User: The target is a core-binding (CB) domain-containing protein from Enterobacteriaceae: MSKNIFSYAEFYGFLQALPDLGIVPEATARNLKESSLRLFNVTSPLPETDIRDLDVNEVVGDYKMFSSVDVSRATIQSYKSRLLSAIQKFVEFQQLKYGVVMESIPQEESVKPKRRKRVDGKHENALEAIKTFALPIPIRDGLILRIENMPMDLSFDEAERIATIIKSFAIK

The starting minibinder is: SERERRIAALQSEQRDLIRRGRAVNRDIEASSARNGGDEEDPEAVALVAIFKFLHDEIQEVIARIEALQQ

Where do they meet?

Advisor: Two binder helices cover the target's Asn41 to Leu46 and Glu58 to Ser68, stretches of helix and loop that include hydrophobic Val42, Met65 and Phe66. The binder also reaches a second patch, between target Lys131 and Met152. Every structure and binding effect here comes from computation, not experiment.

User: Each mutant is compared with the best design so far, the reference. What does Q11I+N25D+A46R do?

Advisor: It ranks far worse, with no reliable pose. Originally, binder Gln11 touches target Ser44, Asn25 meets Met65, and Ala46 grazes the second patch. The new charges may suit these nonpolar neighbours poorly, but no single replacement can be blamed.

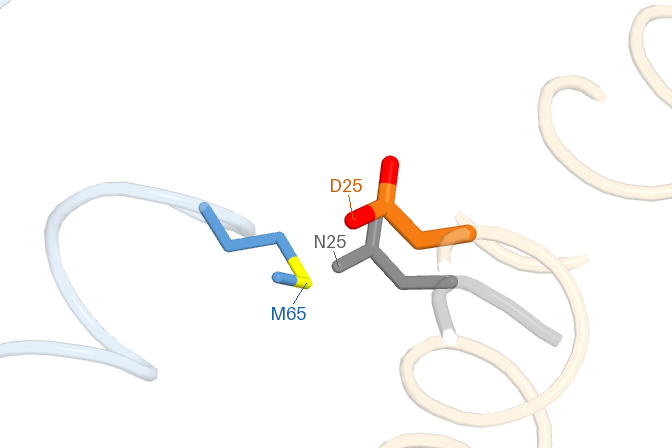
N25D beside target Met65, with the old side chain gray, the new one orange and target residues blue. In every panel, a dashed line is a polar contact in that particular model; the text counts only contacts that most of the models share.

User: And F51Y?

Advisor: Predicted binding is weaker. In the second helix, Tyr51 keeps phenylalanine's contacts with target Met65 and Phe66 and adds a hydrogen bond to the Met65 backbone. That bond may not repay the cost of taking the hydroxyl out of water.

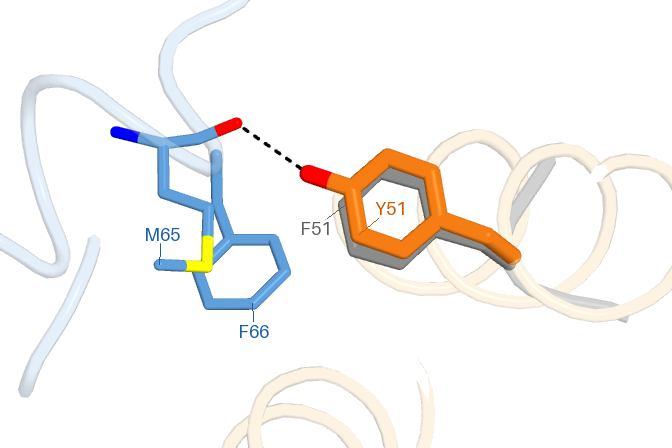
F51Y with target Met65 and Phe66.

User: What about Q14H+Q59F+I62V?

Advisor: It is predicted to be strongly deleterious, and no dependable complex emerges. In the reference, binder Gln14 hydrogen-bonds to the backbone of target Asn41 and Val42, Gln59 bonds to that of Phe66, and Ile62 rests on Val42. Disturbing these together may unseat the binder.

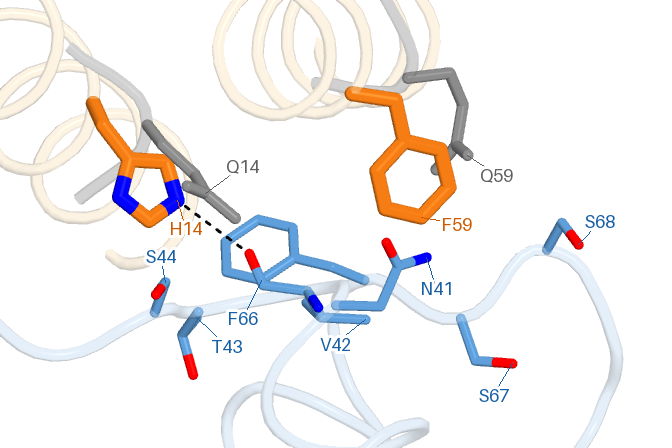
Q14H and Q59F near target Asn41, Val42, Phe66 and Ser68.

User: How does A46L+F53W+E57D fare?

Advisor: It ranks worse. Binder Phe53 originally lies against target Phe133 and Met152, and Glu57 forms a salt bridge with Lys131. The pose moves, and none of the new residues holds a lasting contact. Their separate effects are unknown.

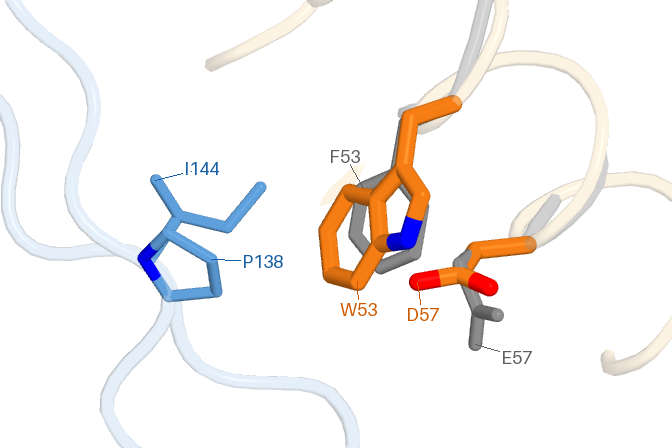
F53W and E57D near target Pro138 and Ile144, with the old binder overlaid on the new pose.

User: What happens with D56N?

Advisor: It is predicted to be neutral. Neither side chain at this second-helix position consistently touches the target, which probably explains why the charge matters little.

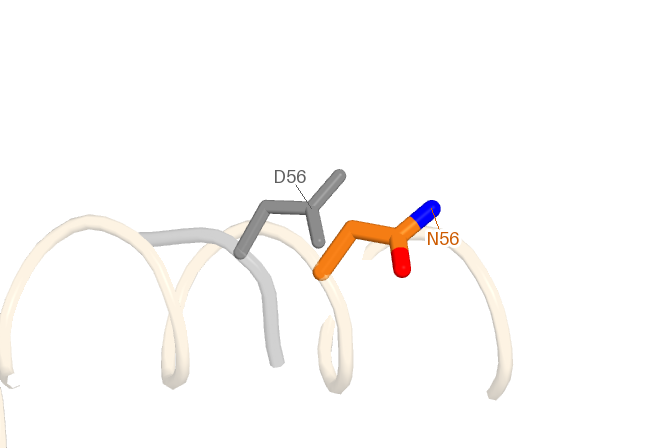
D56N, with no target residue close enough to draw.

User: And F53L by itself?

Advisor: It ranks about the same. Leu53 gives up the ring's contacts with target Phe133 and Met152, and as the binder shifts, its Arg20 leaves Met152 and its Pro42 leaves Pro138. These second-patch contacts apparently contribute little.

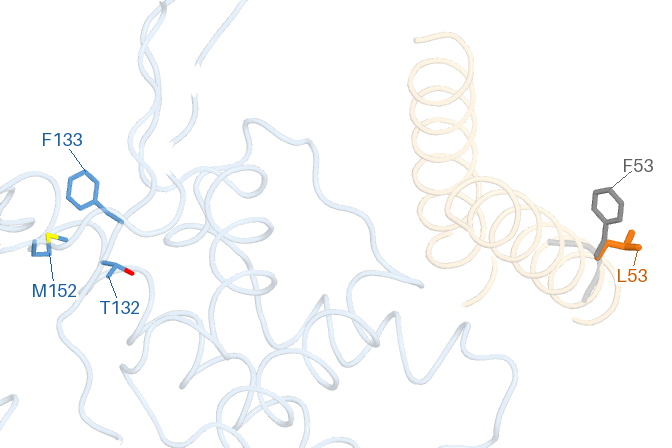
F53L with target Thr132, Phe133 and Met152.

User: What does L17F+I18V+N25L give?

Advisor: Weaker predicted binding. Along the first helix, Phe17 makes fuller contact with target Met152, and Leu25 still meets Met65. Val18 keeps target Asp62 and Phe66 but loses isoleucine's reach to Val42 and Thr43, while binder Phe51 loses Met65. Looser packing is a plausible cause, though no replacement is isolated.

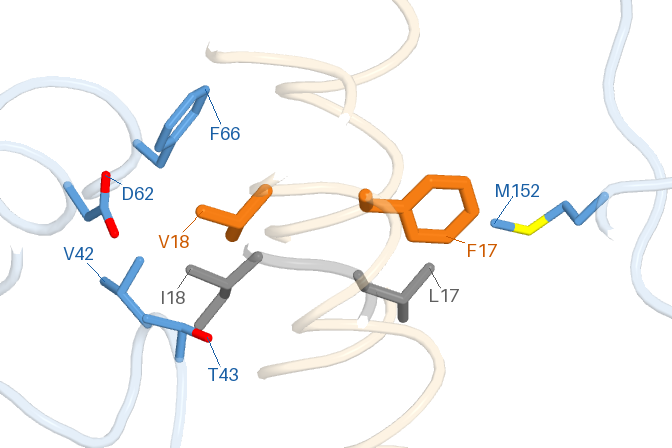
I18V and L17F with target Val42, Thr43, Asp62, Phe66 and Met152.

User: How about L17R?

Advisor: Predicted binding is essentially unchanged. Leu17 only brushes target Met152, and Arg17 finds no regular partner, so the position seems peripheral. The pose shifts, costing binder Gln14 its bond to Asn41 and Arg20 its hold on Met152, without a clear penalty.

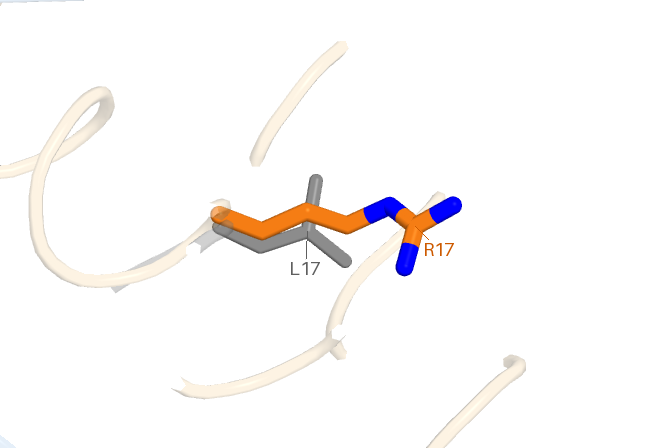
L17R, with the old binder overlaid on the new pose and no target residue close enough to draw.

User: What about Q11R+N25F+E60A?

Advisor: It ranks better and becomes the reference. Arg11 keeps the contact with target Ser44 and adds a hydrogen bond to the Asn41 backbone. Phe25 offers target Met65 a nonpolar ring in place of an amide, while Ala60 gives up a salt bridge to Lys131. Either of the first two could help, but this mutant cannot separate them.

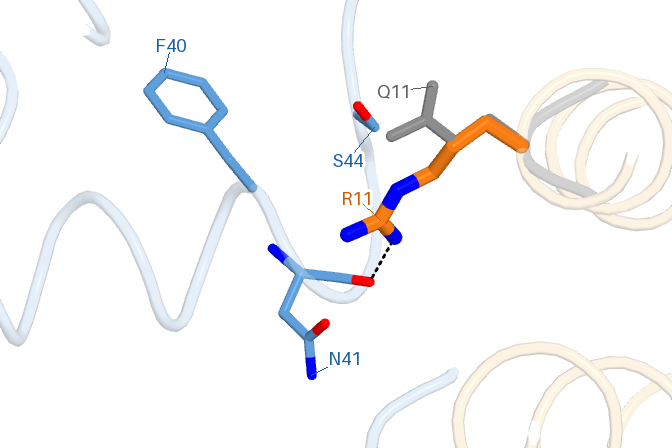
Q11R with target Phe40, Asn41 and Ser44.

User: What does H55F do on that background?

Advisor: Predicted binding is stronger, so it is carried forward. Binder His55 hydrogen-bonds to the backbone of target Phe66 and Ser67, whereas Phe55 simply lies against both. A hydrophobic ring seems to be worth more here than those bonds.

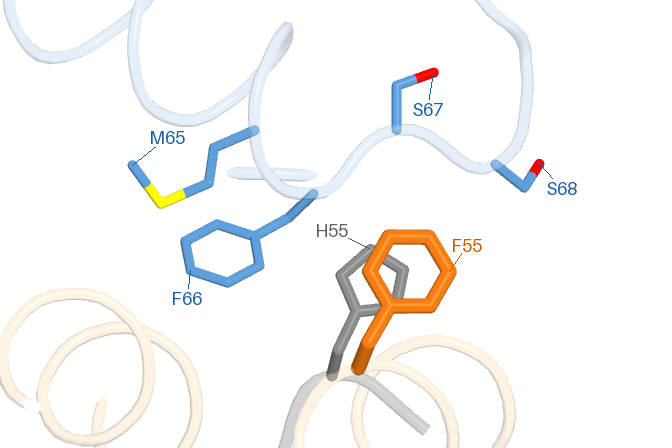
H55F with target Met65, Phe66, Ser67 and Ser68.

User: And R15L?

Advisor: It ranks far worse. Binder Arg15 hydrogen-bonds to the backbone of target Ser44 and leans on Leu46, and Leu15 does neither. This loop likely needs a long side chain that can donate to its carbonyls.

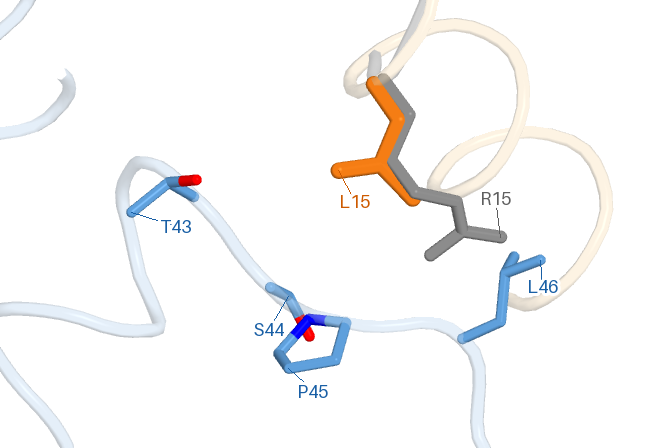
R15L near target Ser44, Pro45 and Leu46, with the old binder overlaid on the new pose.

User: How does I18T+F55V+Q59L compare?

Advisor: It is predicted to be highly deleterious, leaving no trustworthy pose. All three original residues engage target Phe66, Ile18 and Phe55 by packing and Gln59 through its backbone. Shrinking the hydrophobic groups while removing the amide plausibly undoes that grip.

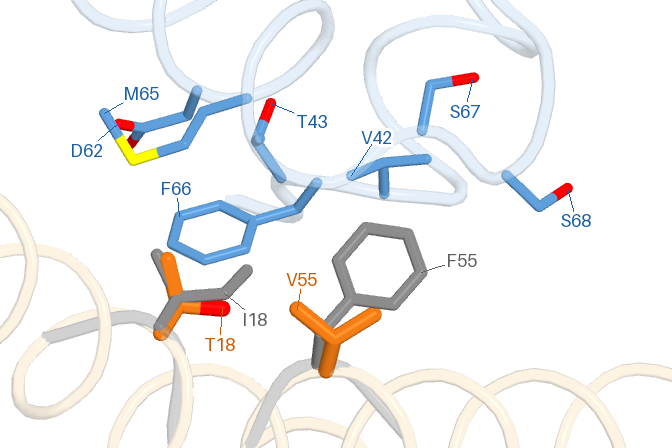
I18T and F55V near target Thr43, Phe66 and Ser67, with the mutant overlaid on the earlier pose.

User: What about I62T?

Advisor: Predicted binding is weaker. Binder Ile62 covers target Val42, but the smaller, polar threonine only skims Asn41. Binder Gln14 and Ile18 pick up contact with Val42, apparently without making up the loss.

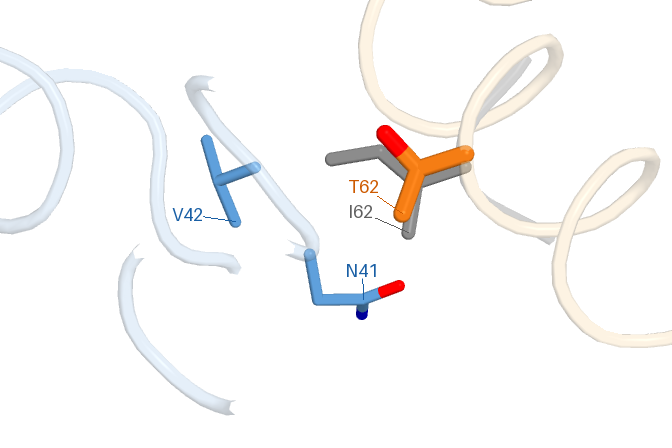
I62T with target Asn41 and Val42.

User: And R20L+R22I+Q59A?

Advisor: It ranks much worse. Leu20 loses arginine's bond to the target Met152 backbone, Ile22 touches Phe66 but cannot pair with Asp62, and Ala59 abandons Phe66 and Ser68. The pose also moves. Since Arg20's contacts vanish harmlessly in F53L and L17R, the other replacements are likelier causes.

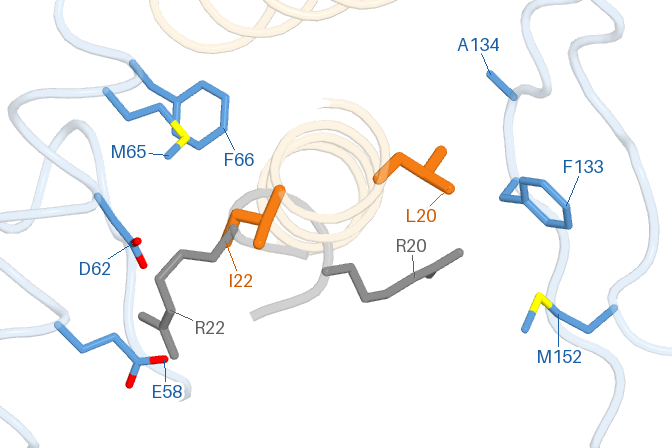
R22I and R20L with target Asp62, Phe66, Phe133 and Met152.

User: What if R11Q restores the original glutamine?

Advisor: The reversal is predicted to be deleterious. Gln11 lacks the bond to the target Asn41 backbone and hardly reaches Ser44. This isolates Arg11 as a contributor in the current reference.

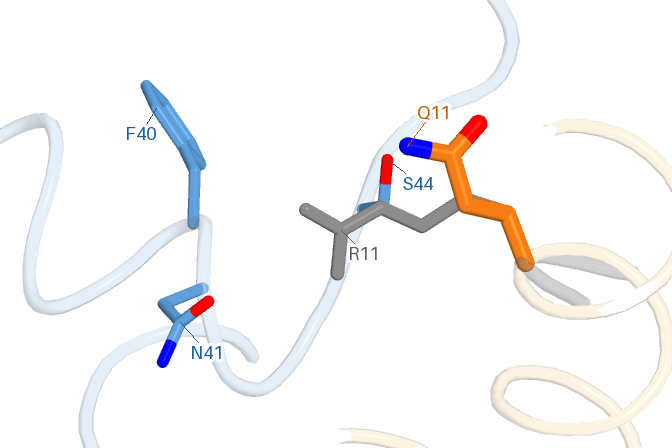
R11Q with target Phe40, Asn41 and Ser44.

User: How does R11K fare?

Advisor: It ranks worse. Lys11 keeps the positive charge, yet also misses the Asn41 bond and only grazes target Ser44, and the pose shifts. Arginine's reach and guanidinium group seem to matter beyond charge alone.

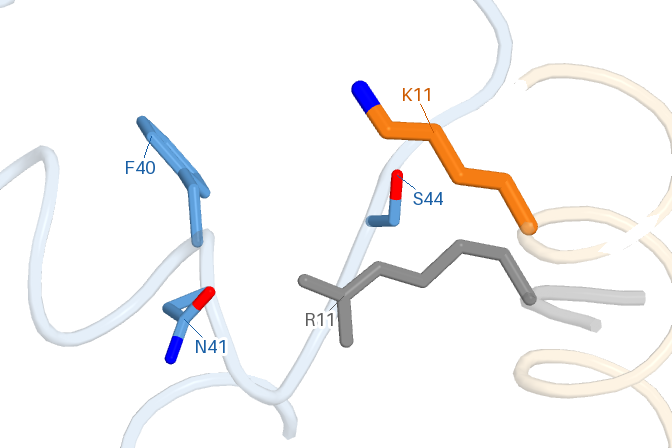
R11K with target Phe40, Asn41 and Ser44.

User: And R22K?

Advisor: It is predicted to be beneficial and is kept. In the reference, binder Arg22 pairs with target Asp62 and touches Phe66. Lys22 retains both and adds a salt bridge to Glu58, so its compact charged tip may fit better between these acids.

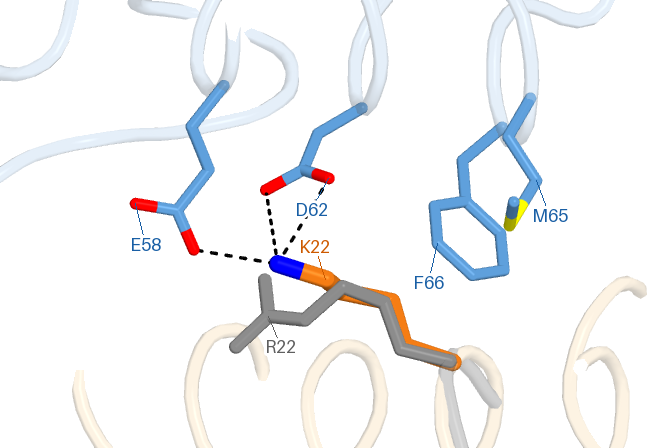
R22K with target Glu58, Asp62, Met65 and Phe66.

User: Which design is best overall?

Advisor: The one carrying Q11R+R22K+N25F+H55F+E60A, which ranks far better than the start and has a confidently predicted interface: SERERRIAALRSEQRDLIRRGKAVFRDIEASSARNGGDEEDPEAVALVAIFKFLFDEIQAVIARIEALQQ

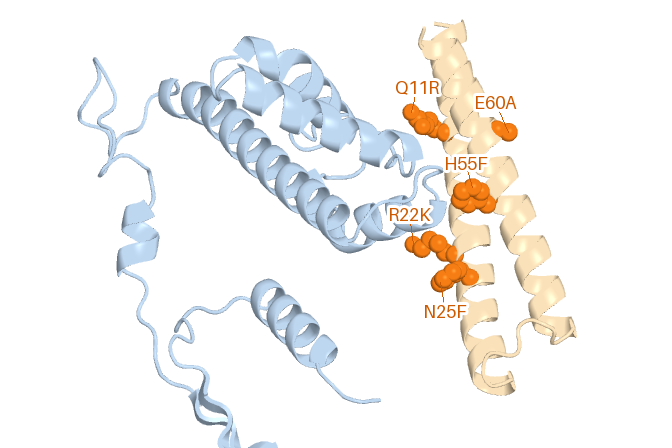
The final complex, with the target pale blue, the binder pale orange and the changed side chains as orange spheres.

User: What does this target want from a binder?

Advisor: The predictions favor hydrophobic cover for target Met65 and Phe66, from binder Ile18, Phe25, Phe51, Phe55 and Ile58, and for Val42, from Ile62. Phe25 is never tested alone, so its share is uncertain.

Around that core, they favor hydrogen-bond donors to the target backbone: binder Arg11, Gln14 and Arg15 along Asn41 to Pro45, and Gln59 at Phe66. The support is direct for the arginines, while Gln14 and Gln59 change only in combined mutants. Lysine at binder position 22 suits the acidic Glu58 and Asp62.

They argue against adding a hydroxyl at binder position 51, using a small polar residue at 62, swapping arginine at 11 for glutamine or lysine, or putting leucine at 15. The second patch appears dispensable, as the final modelled interface does without it.